# Designing a minibinder for DNA polymerase III subunit chi

The target is chi, a subunit of the bacterial replication enzyme DNA polymerase III.

Target sequence: MLEAKFIASGSSFEEALKFSCRLTAKLLLGEGSFKRSKKVDIYCDNLKHAEKLDKLLWEIPKEVLLPHQLAHKQDIDEPIRIGYPGTKFSNKSDSLINISPEMPNSLDDYETYYQLVIMDGAELREKAAITWSQCKKVGLTPEFLDQI

Starting binder, a 66-residue minibinder with two helices: MEEEGSVSEEESVEQFRLLLRMRDALRAAEEEVEEEEEEGASGESREIVRSLRLAFRELKERVHHQ

This is the structural model for those sequences.
């Protein structure tokens, strides 16, 4: 059964990208209240954000190595895959971190879906509220997490 | 006839929007308490934070169950 969680992730896409690095580490380690994930997919709304995230994962969190790869490459068994519009993941994963403000087209391959909520500006907050309502409409029972 | 358990799409969006605003207000109040505690300030700000946390928890529960 798919679990859906909405998490406040900062006030800009740059902050959300950094937040996703920290969340990914917590998921892989099973830290805090998070169920441990063996594989994590991170979805960005464009290639530019995906490329920035790819670089950030080598730096954040400090002292933690997070092996990862952009999803458009050959099928390599890395624990972290980074996607963007047009990418296709060939294997199932445990968790999806969605940085895009819009609900993903498909959630079939995941146990847990994390929707990052970017708190800056009325437009992004409105999109988050619409996505929340869409999750409920399709039968999910999303939970809002105000901290990690 | 007067069933209050049903929430429209518009109400769902509005309640989540309110939840985000309340979350921001709570975080700002928590930051103020941290600054006051460093200065040895009174406990009045802590009481306000406690009230906001309770209100936020209640709204979050309502939003989850709509």

The site spans a target helix from Arg125 to Lys137, neighbouring strands, and loops that include Met119 and the stretch from Pro142 to Gln147. All structures and binding effects here come from calculation, not experiment. Each step changes the working design, the best binder so far.

## Step 1

What does R23V + R27F, both in helix 1, do?

Result: Predicted affinity is much lower. Binder Arg23 and Arg27 both hydrogen-bond to the backbone of target Asp146, and Arg27 also forms a salt bridge with it. Val23 rests on target Met119 and Phe144 instead, while Phe27 only grazes target Gln147. Abandoning the aspartate probably hurts. The starting design stays.

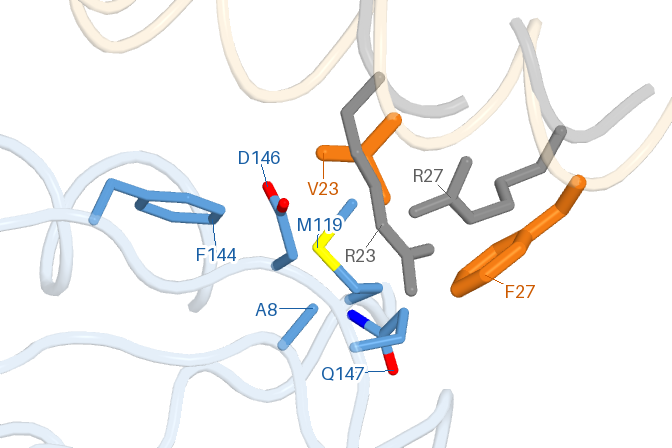
R23V + R27F near target Phe144 and Asp146, with old side chains gray, new ones orange and target residues blue. Here and below, any dashes link polar atoms that lie close in one sampled model; the text goes by what most predictions agree on, which may be fewer bonds.

## Step 2

How does E32Q + H64E, one change per helix, fare?

Result: The pair is predicted to be beneficial and enters the working design. Binder Glu64 preserves the histidine's contacts with target Trp132, Glu143 and Phe144, and adds a backbone hydrogen bond to target Lys136. Binder Arg23 gains a salt bridge to target Asp146, while binder Lys60 trades its own for a hydrogen bond to the target's Phe144 backbone. Position 32 makes no lasting contact, so Glu64 is the likelier contributor, though neither change is tested alone.

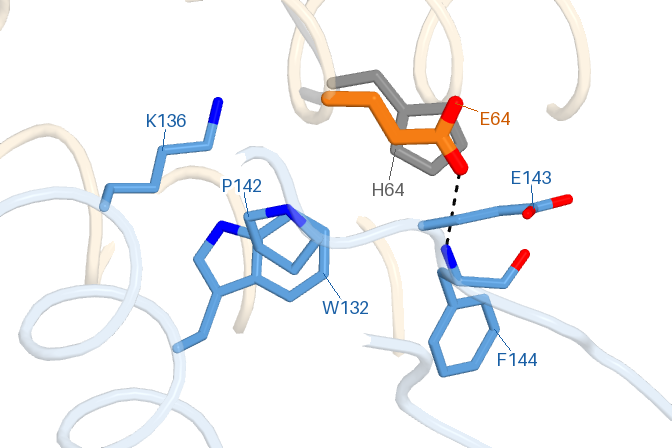
H64E beside target Trp132, Lys136 and Glu143.

## Step 3

What follows from F16K + R27Y in helix 1?

Result: The calculation strongly disfavors it, so it is dropped. No reliable binding arrangement emerges. Binder Phe16 normally nestles among target Ala128, Ala129, Trp132 and Phe144, where burying a charged lysine is plausibly costly. Binder Arg27 is by now only marginally in contact.

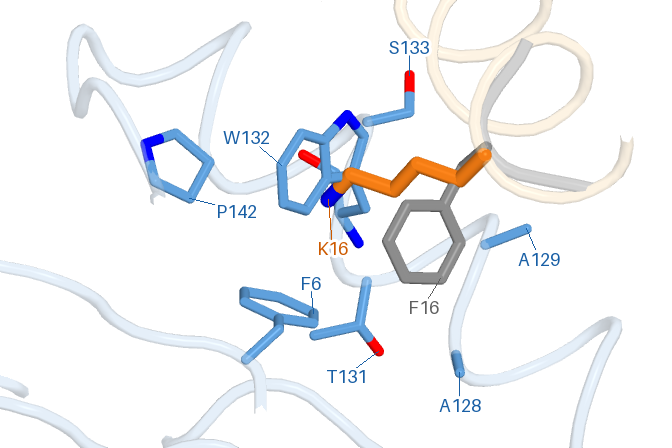
F16K, overlaid on the earlier design's pose, near target Ala128, Ala129 and Trp132.

## Step 4

And F16Y + D24L, on the same helix?

Result: This is expected to reduce affinity sharply and is discarded. The model cannot place the binder with confidence. Tyrosine brings a hydroxyl into Phe16's nonpolar surroundings, and leucine cannot replace binder Asp24's salt bridge to target Arg125. Either could be responsible.

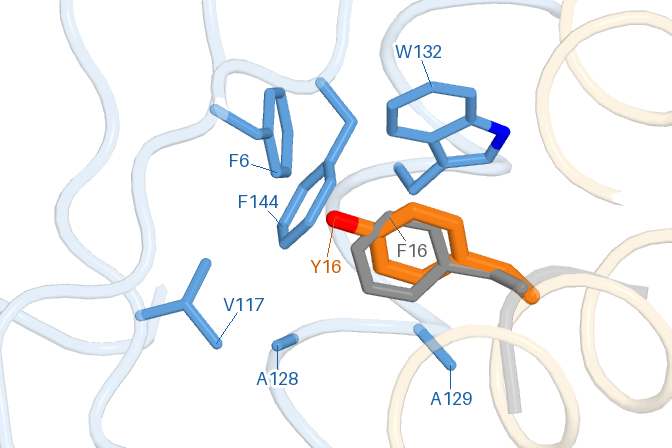
F16Y among target Phe6, Trp132 and Phe144.

## Step 5

How does R23D + R27Y in helix 1 compare?

Result: It comes out far behind in the prediction and is not kept. Binder Arg23 lies against target Ala8 and pairs with target Asp146. Asp23 touches only target Phe144, and Tyr27 finds no stable partner. Putting an acid in place of Asp146's positive partner is a likely liability.

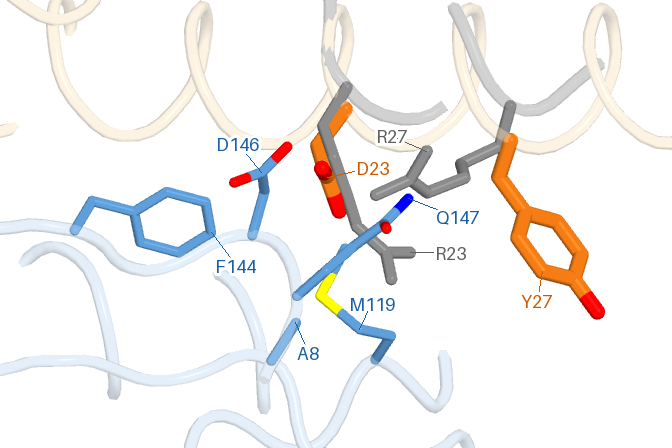
R23D + R27Y near target Ala8, Phe144 and Asp146.

## Step 6

What happens with L20E + R23Q in helix 1?

Result: The pair is predicted to be highly deleterious and is set aside. The binder's placement becomes uncertain. Its Leu20 normally fits against target Val117, Met119, Arg125 and Phe144, a largely greasy patch that probably suits glutamate poorly. Glutamine at 23 also lacks the charge to pair with target Asp146.

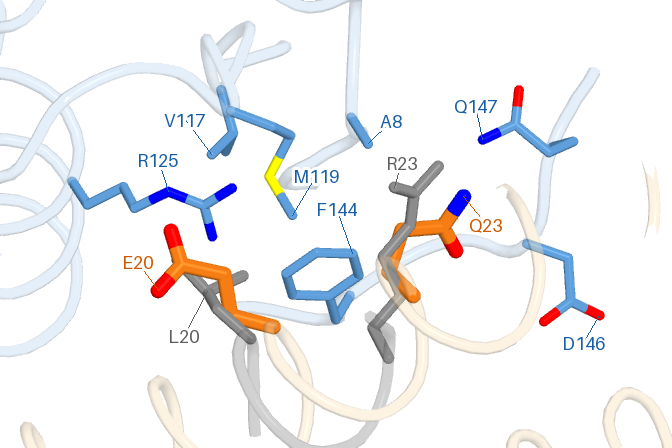
L20E + R23Q near target Val117, Met119 and Asp146.

## Step 7

What does S6A + S12Q, in the opening loop and helix 1, do?

Result: It is predicted to be neutral, and the working design stands. Binder position 6 has no persistent contact. Ser12 touches target Ser133, whereas the longer Gln12 hydrogen-bonds to it and reaches target Lys136. Such polar contacts may gain little over contact with water.

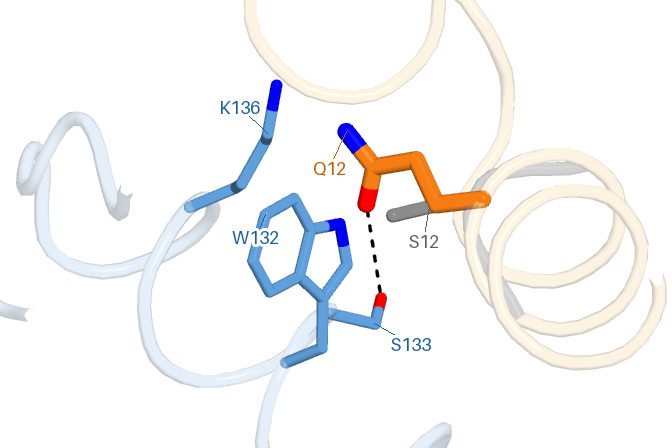
S12Q beside target Ser133 and Lys136.

## Step 8

How does L19F + R27E + E64D, spanning both helices, fare?

Result: Predicted affinity is far lower, so none is retained. No dependable complex is modelled. A bulkier ring at binder Leu19 may crowd its partner, target Phe144. Glu27 brings negative charge near target Asp146, and Asp64 may be too short for Glu64's contacts. Their shares cannot be separated.

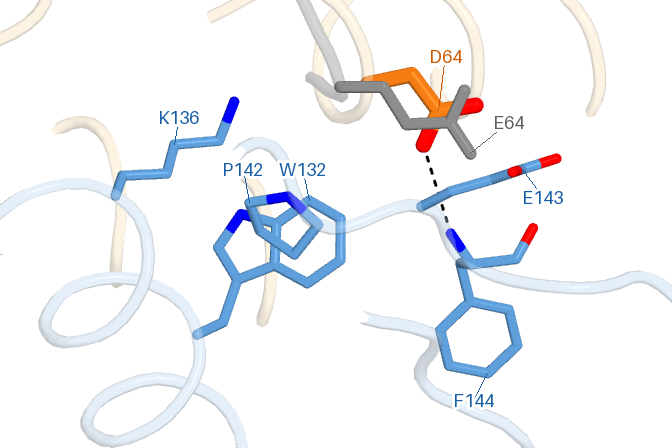
E64D near target Trp132, Lys136 and Glu143.

## Step 9

What about V13I + R17Q in helix 1 with K60E in helix 2?

Result: The set comes out behind in the prediction and is dropped. Binder Ile13 covers target Ala129 and Ile130 as valine does. Gln17 touches target Ala129 but forfeits the salt bridge to target Glu126, and Glu60 loses the hydrogen bond to the target's Phe144 backbone. Binder Asp24 also parts from target Arg125. These polar losses probably explain the decline.

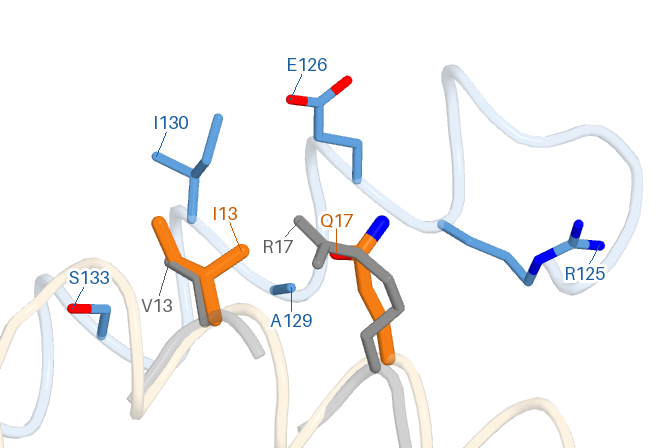
V13I + R17Q near target Glu126, Ala129 and Ile130.

## Step 10

What comes of E9D + F16I in helix 1 with Q66N at the tail?

Result: The trio is strongly disfavored by the calculation and is not adopted. The binder has no convincing placement. Shortening its Glu9 may strain the salt bridge to target Lys137, and branched isoleucine may fill Phe16's space poorly. Binder Gln66 only brushes target Lys136, making it a less likely cause.

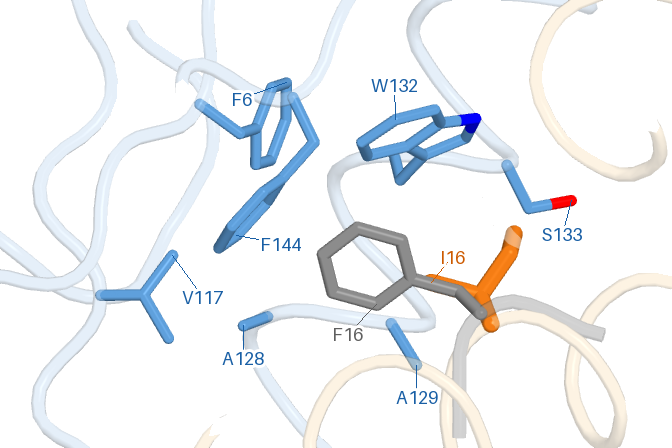
F16I among target Ala128, Trp132 and Phe144.

## Step 11

How does R23Y + V49A + Q66N, in helix 1, helix 2 and the tail, compare?

Result: It is expected to enhance affinity and becomes the working design. Binder Tyr23 lies across target Ala8, Phe144 and Asp146. The arginine's salt bridge goes, but binder Arg53 now pairs with that aspartate, and binder Lys60 leans on it too. Position 49 stays off the interface and 66 stays marginal. Ring packing with a replacement charge partner is a plausible explanation, though Tyr23 is not tested alone.

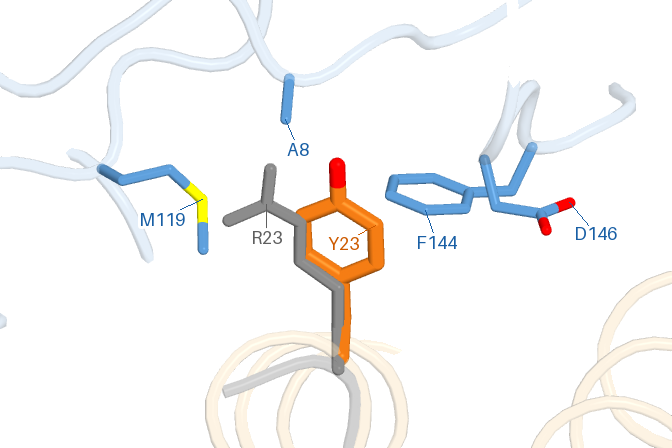
R23Y beside target Ala8, Phe144 and Asp146.

## Step 12

What follows from E9R in helix 1 with F56H + V63I in helix 2?

Result: Predicted affinity is lower, and the working design remains. Binder Arg9 still touches target Lys137, but like charges replace the salt bridge. His56 stays on target Phe144 and hydrogen-bonds to target Asp146, while binder Arg53 loses its pairing there. Ile63 keeps valine's contacts. The broken charge pairs probably outweigh the new bonding.

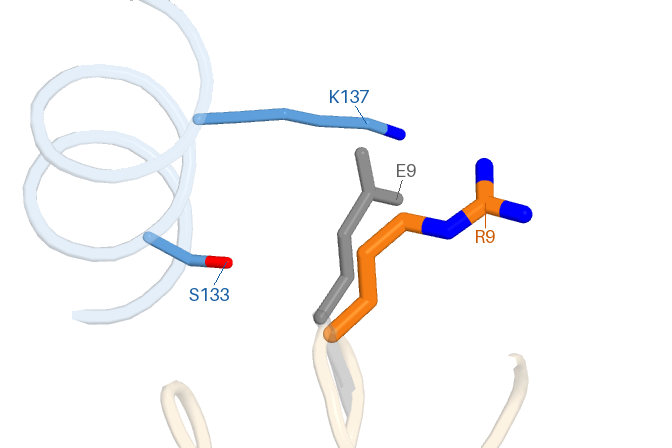
E9R near target Ser133 and Lys137.

## Step 13

What does K60Y + E64D in helix 2 do?

Result: It is predicted to be strongly deleterious and is discarded. Binder Tyr60 keeps lysine's hold on target Phe144 but leaves target Asp146. Asp64 loses Glu64's packing on target Trp132 and its hydrogen bonds, suggesting insufficient reach. Helix 1 also loses contacts with target Ser133 and Arg125.

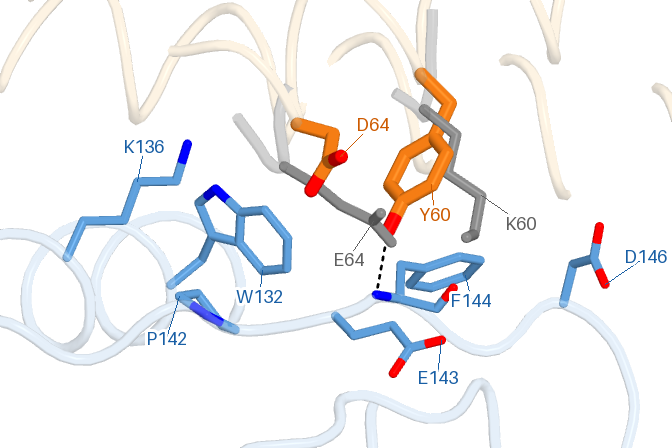
K60Y + E64D near target Trp132, Phe144 and Asp146.

## Step 14

How does S12N + L20Y + Y23I in helix 1 fare?

Result: The calculation puts it far behind, so it is dropped. Binder Tyr20 hydrogen-bonds to the backbone of target Asp120 and Gly121 but leaves target Phe144. Ile23 trades target Ala8 for Met119, and Asn12 adds contact with target Lys136. Binder Val13 slips off target Ile130, hinting that the larger residue at 20 displaces the helix.

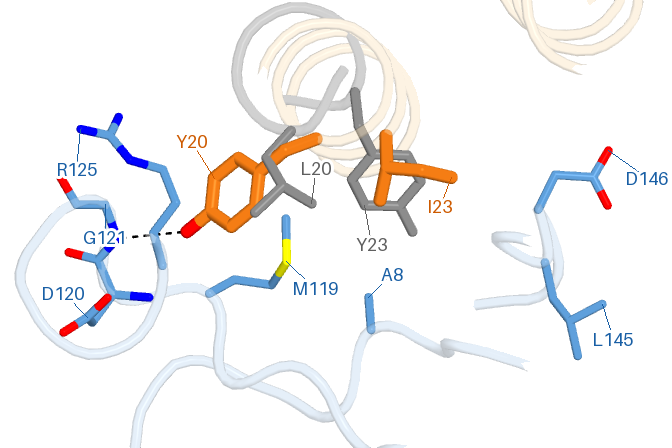
L20Y + Y23I near target Met119, Gly121 and Asp146.

## Step 15

What about M22L in helix 1 with E47A + L59F in helix 2?

Result: Predicted affinity is essentially unchanged, and the set is not carried forward. None of these binder positions holds a contact with the target before or after, which probably explains the tolerance. Binder Lys60 loses its packing on target Asp146 without evident cost.

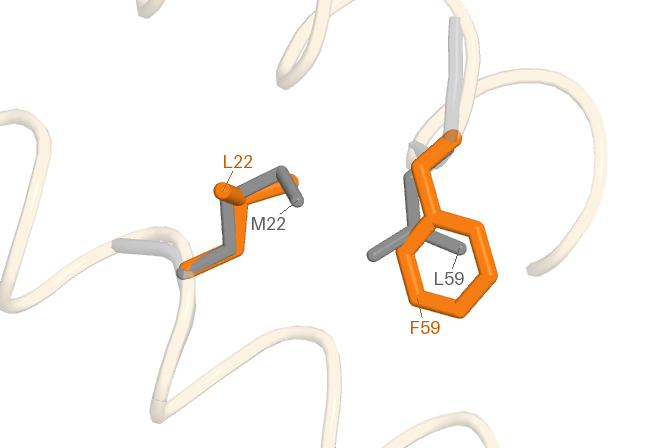
M22L + L59F, with no target residue near enough to be drawn.

## Step 16

What happens with R53L + F56Y + E64D in helix 2?

Result: A large reduction in affinity is expected, so the working design stays. Binder Leu53 cannot form the salt bridge to target Asp146. Tyr56 hydrogen-bonds to that aspartate and touches target Ile148, but leaves target Phe144. Asp64 again loses target Trp132, and helix 1 lets go of target Ser133 and Arg125. The binder appears to shift off its main contacts.

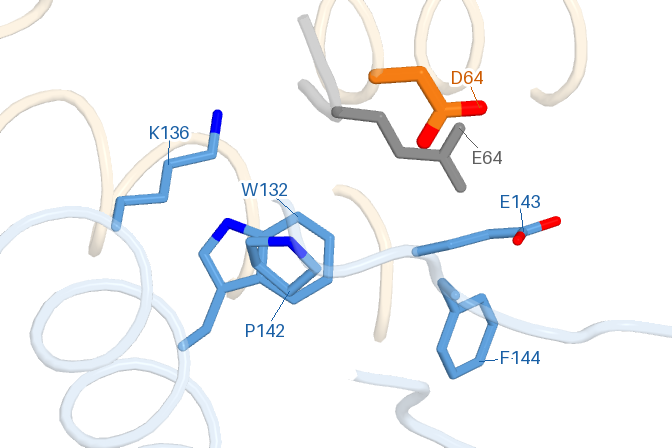
E64D beside target Trp132, Glu143 and Phe144.

## What this target wants

The best design comes from step 11 and carries R23Y + E32Q + V49A + H64E + Q66N. Its predicted affinity is much higher than the starting binder's, and its interface is modelled with confidence.

Final sequence: MEEEGSVSEEESVEQFRLLLRMYDALRAAEEQVEEEEEEGASGESREIARSLRLAFRELKERVEHN

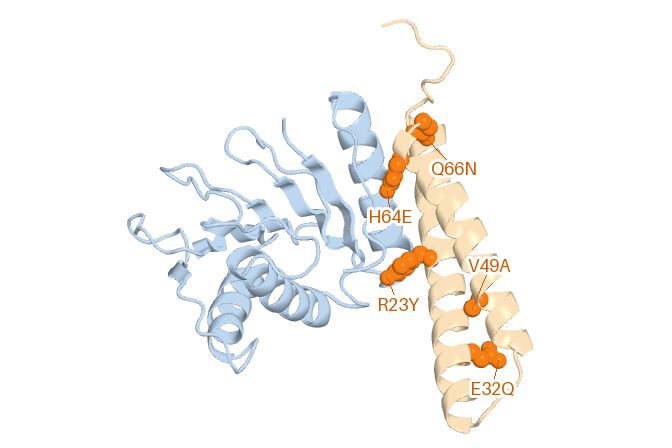
The whole final complex, with the target pale blue, the binder pale orange and side chains that differ from the start as orange spheres.

The predictions favor a hydrophobic centre. Binder Phe16, Leu19, Leu20, Tyr23 and Phe56 surround target Phe144, while binder Val13 covers target Ala129 and Ile130, and binder Val63 rests on target Trp132.

Around it, they favor complementary charges: binder Glu9 with target Lys137, binder Arg17 with target Glu126, binder Asp24 with target Arg125, and binder Arg53 with target Asp146. Binder Lys60 and Glu64 hydrogen-bond to the target's backbone. Glutamate's length seems valuable at 64 despite the like charge of target Glu143 nearby.

Changes come in groups, so the cautions are inferences. The predictions argue against replacing Phe16, putting charge or extra bulk at 20, shortening Glu64 to aspartate, and breaking salt bridges without a substitute. Changes at binder positions 6, 22, 47 and 59, away from the interface, appear to make little difference.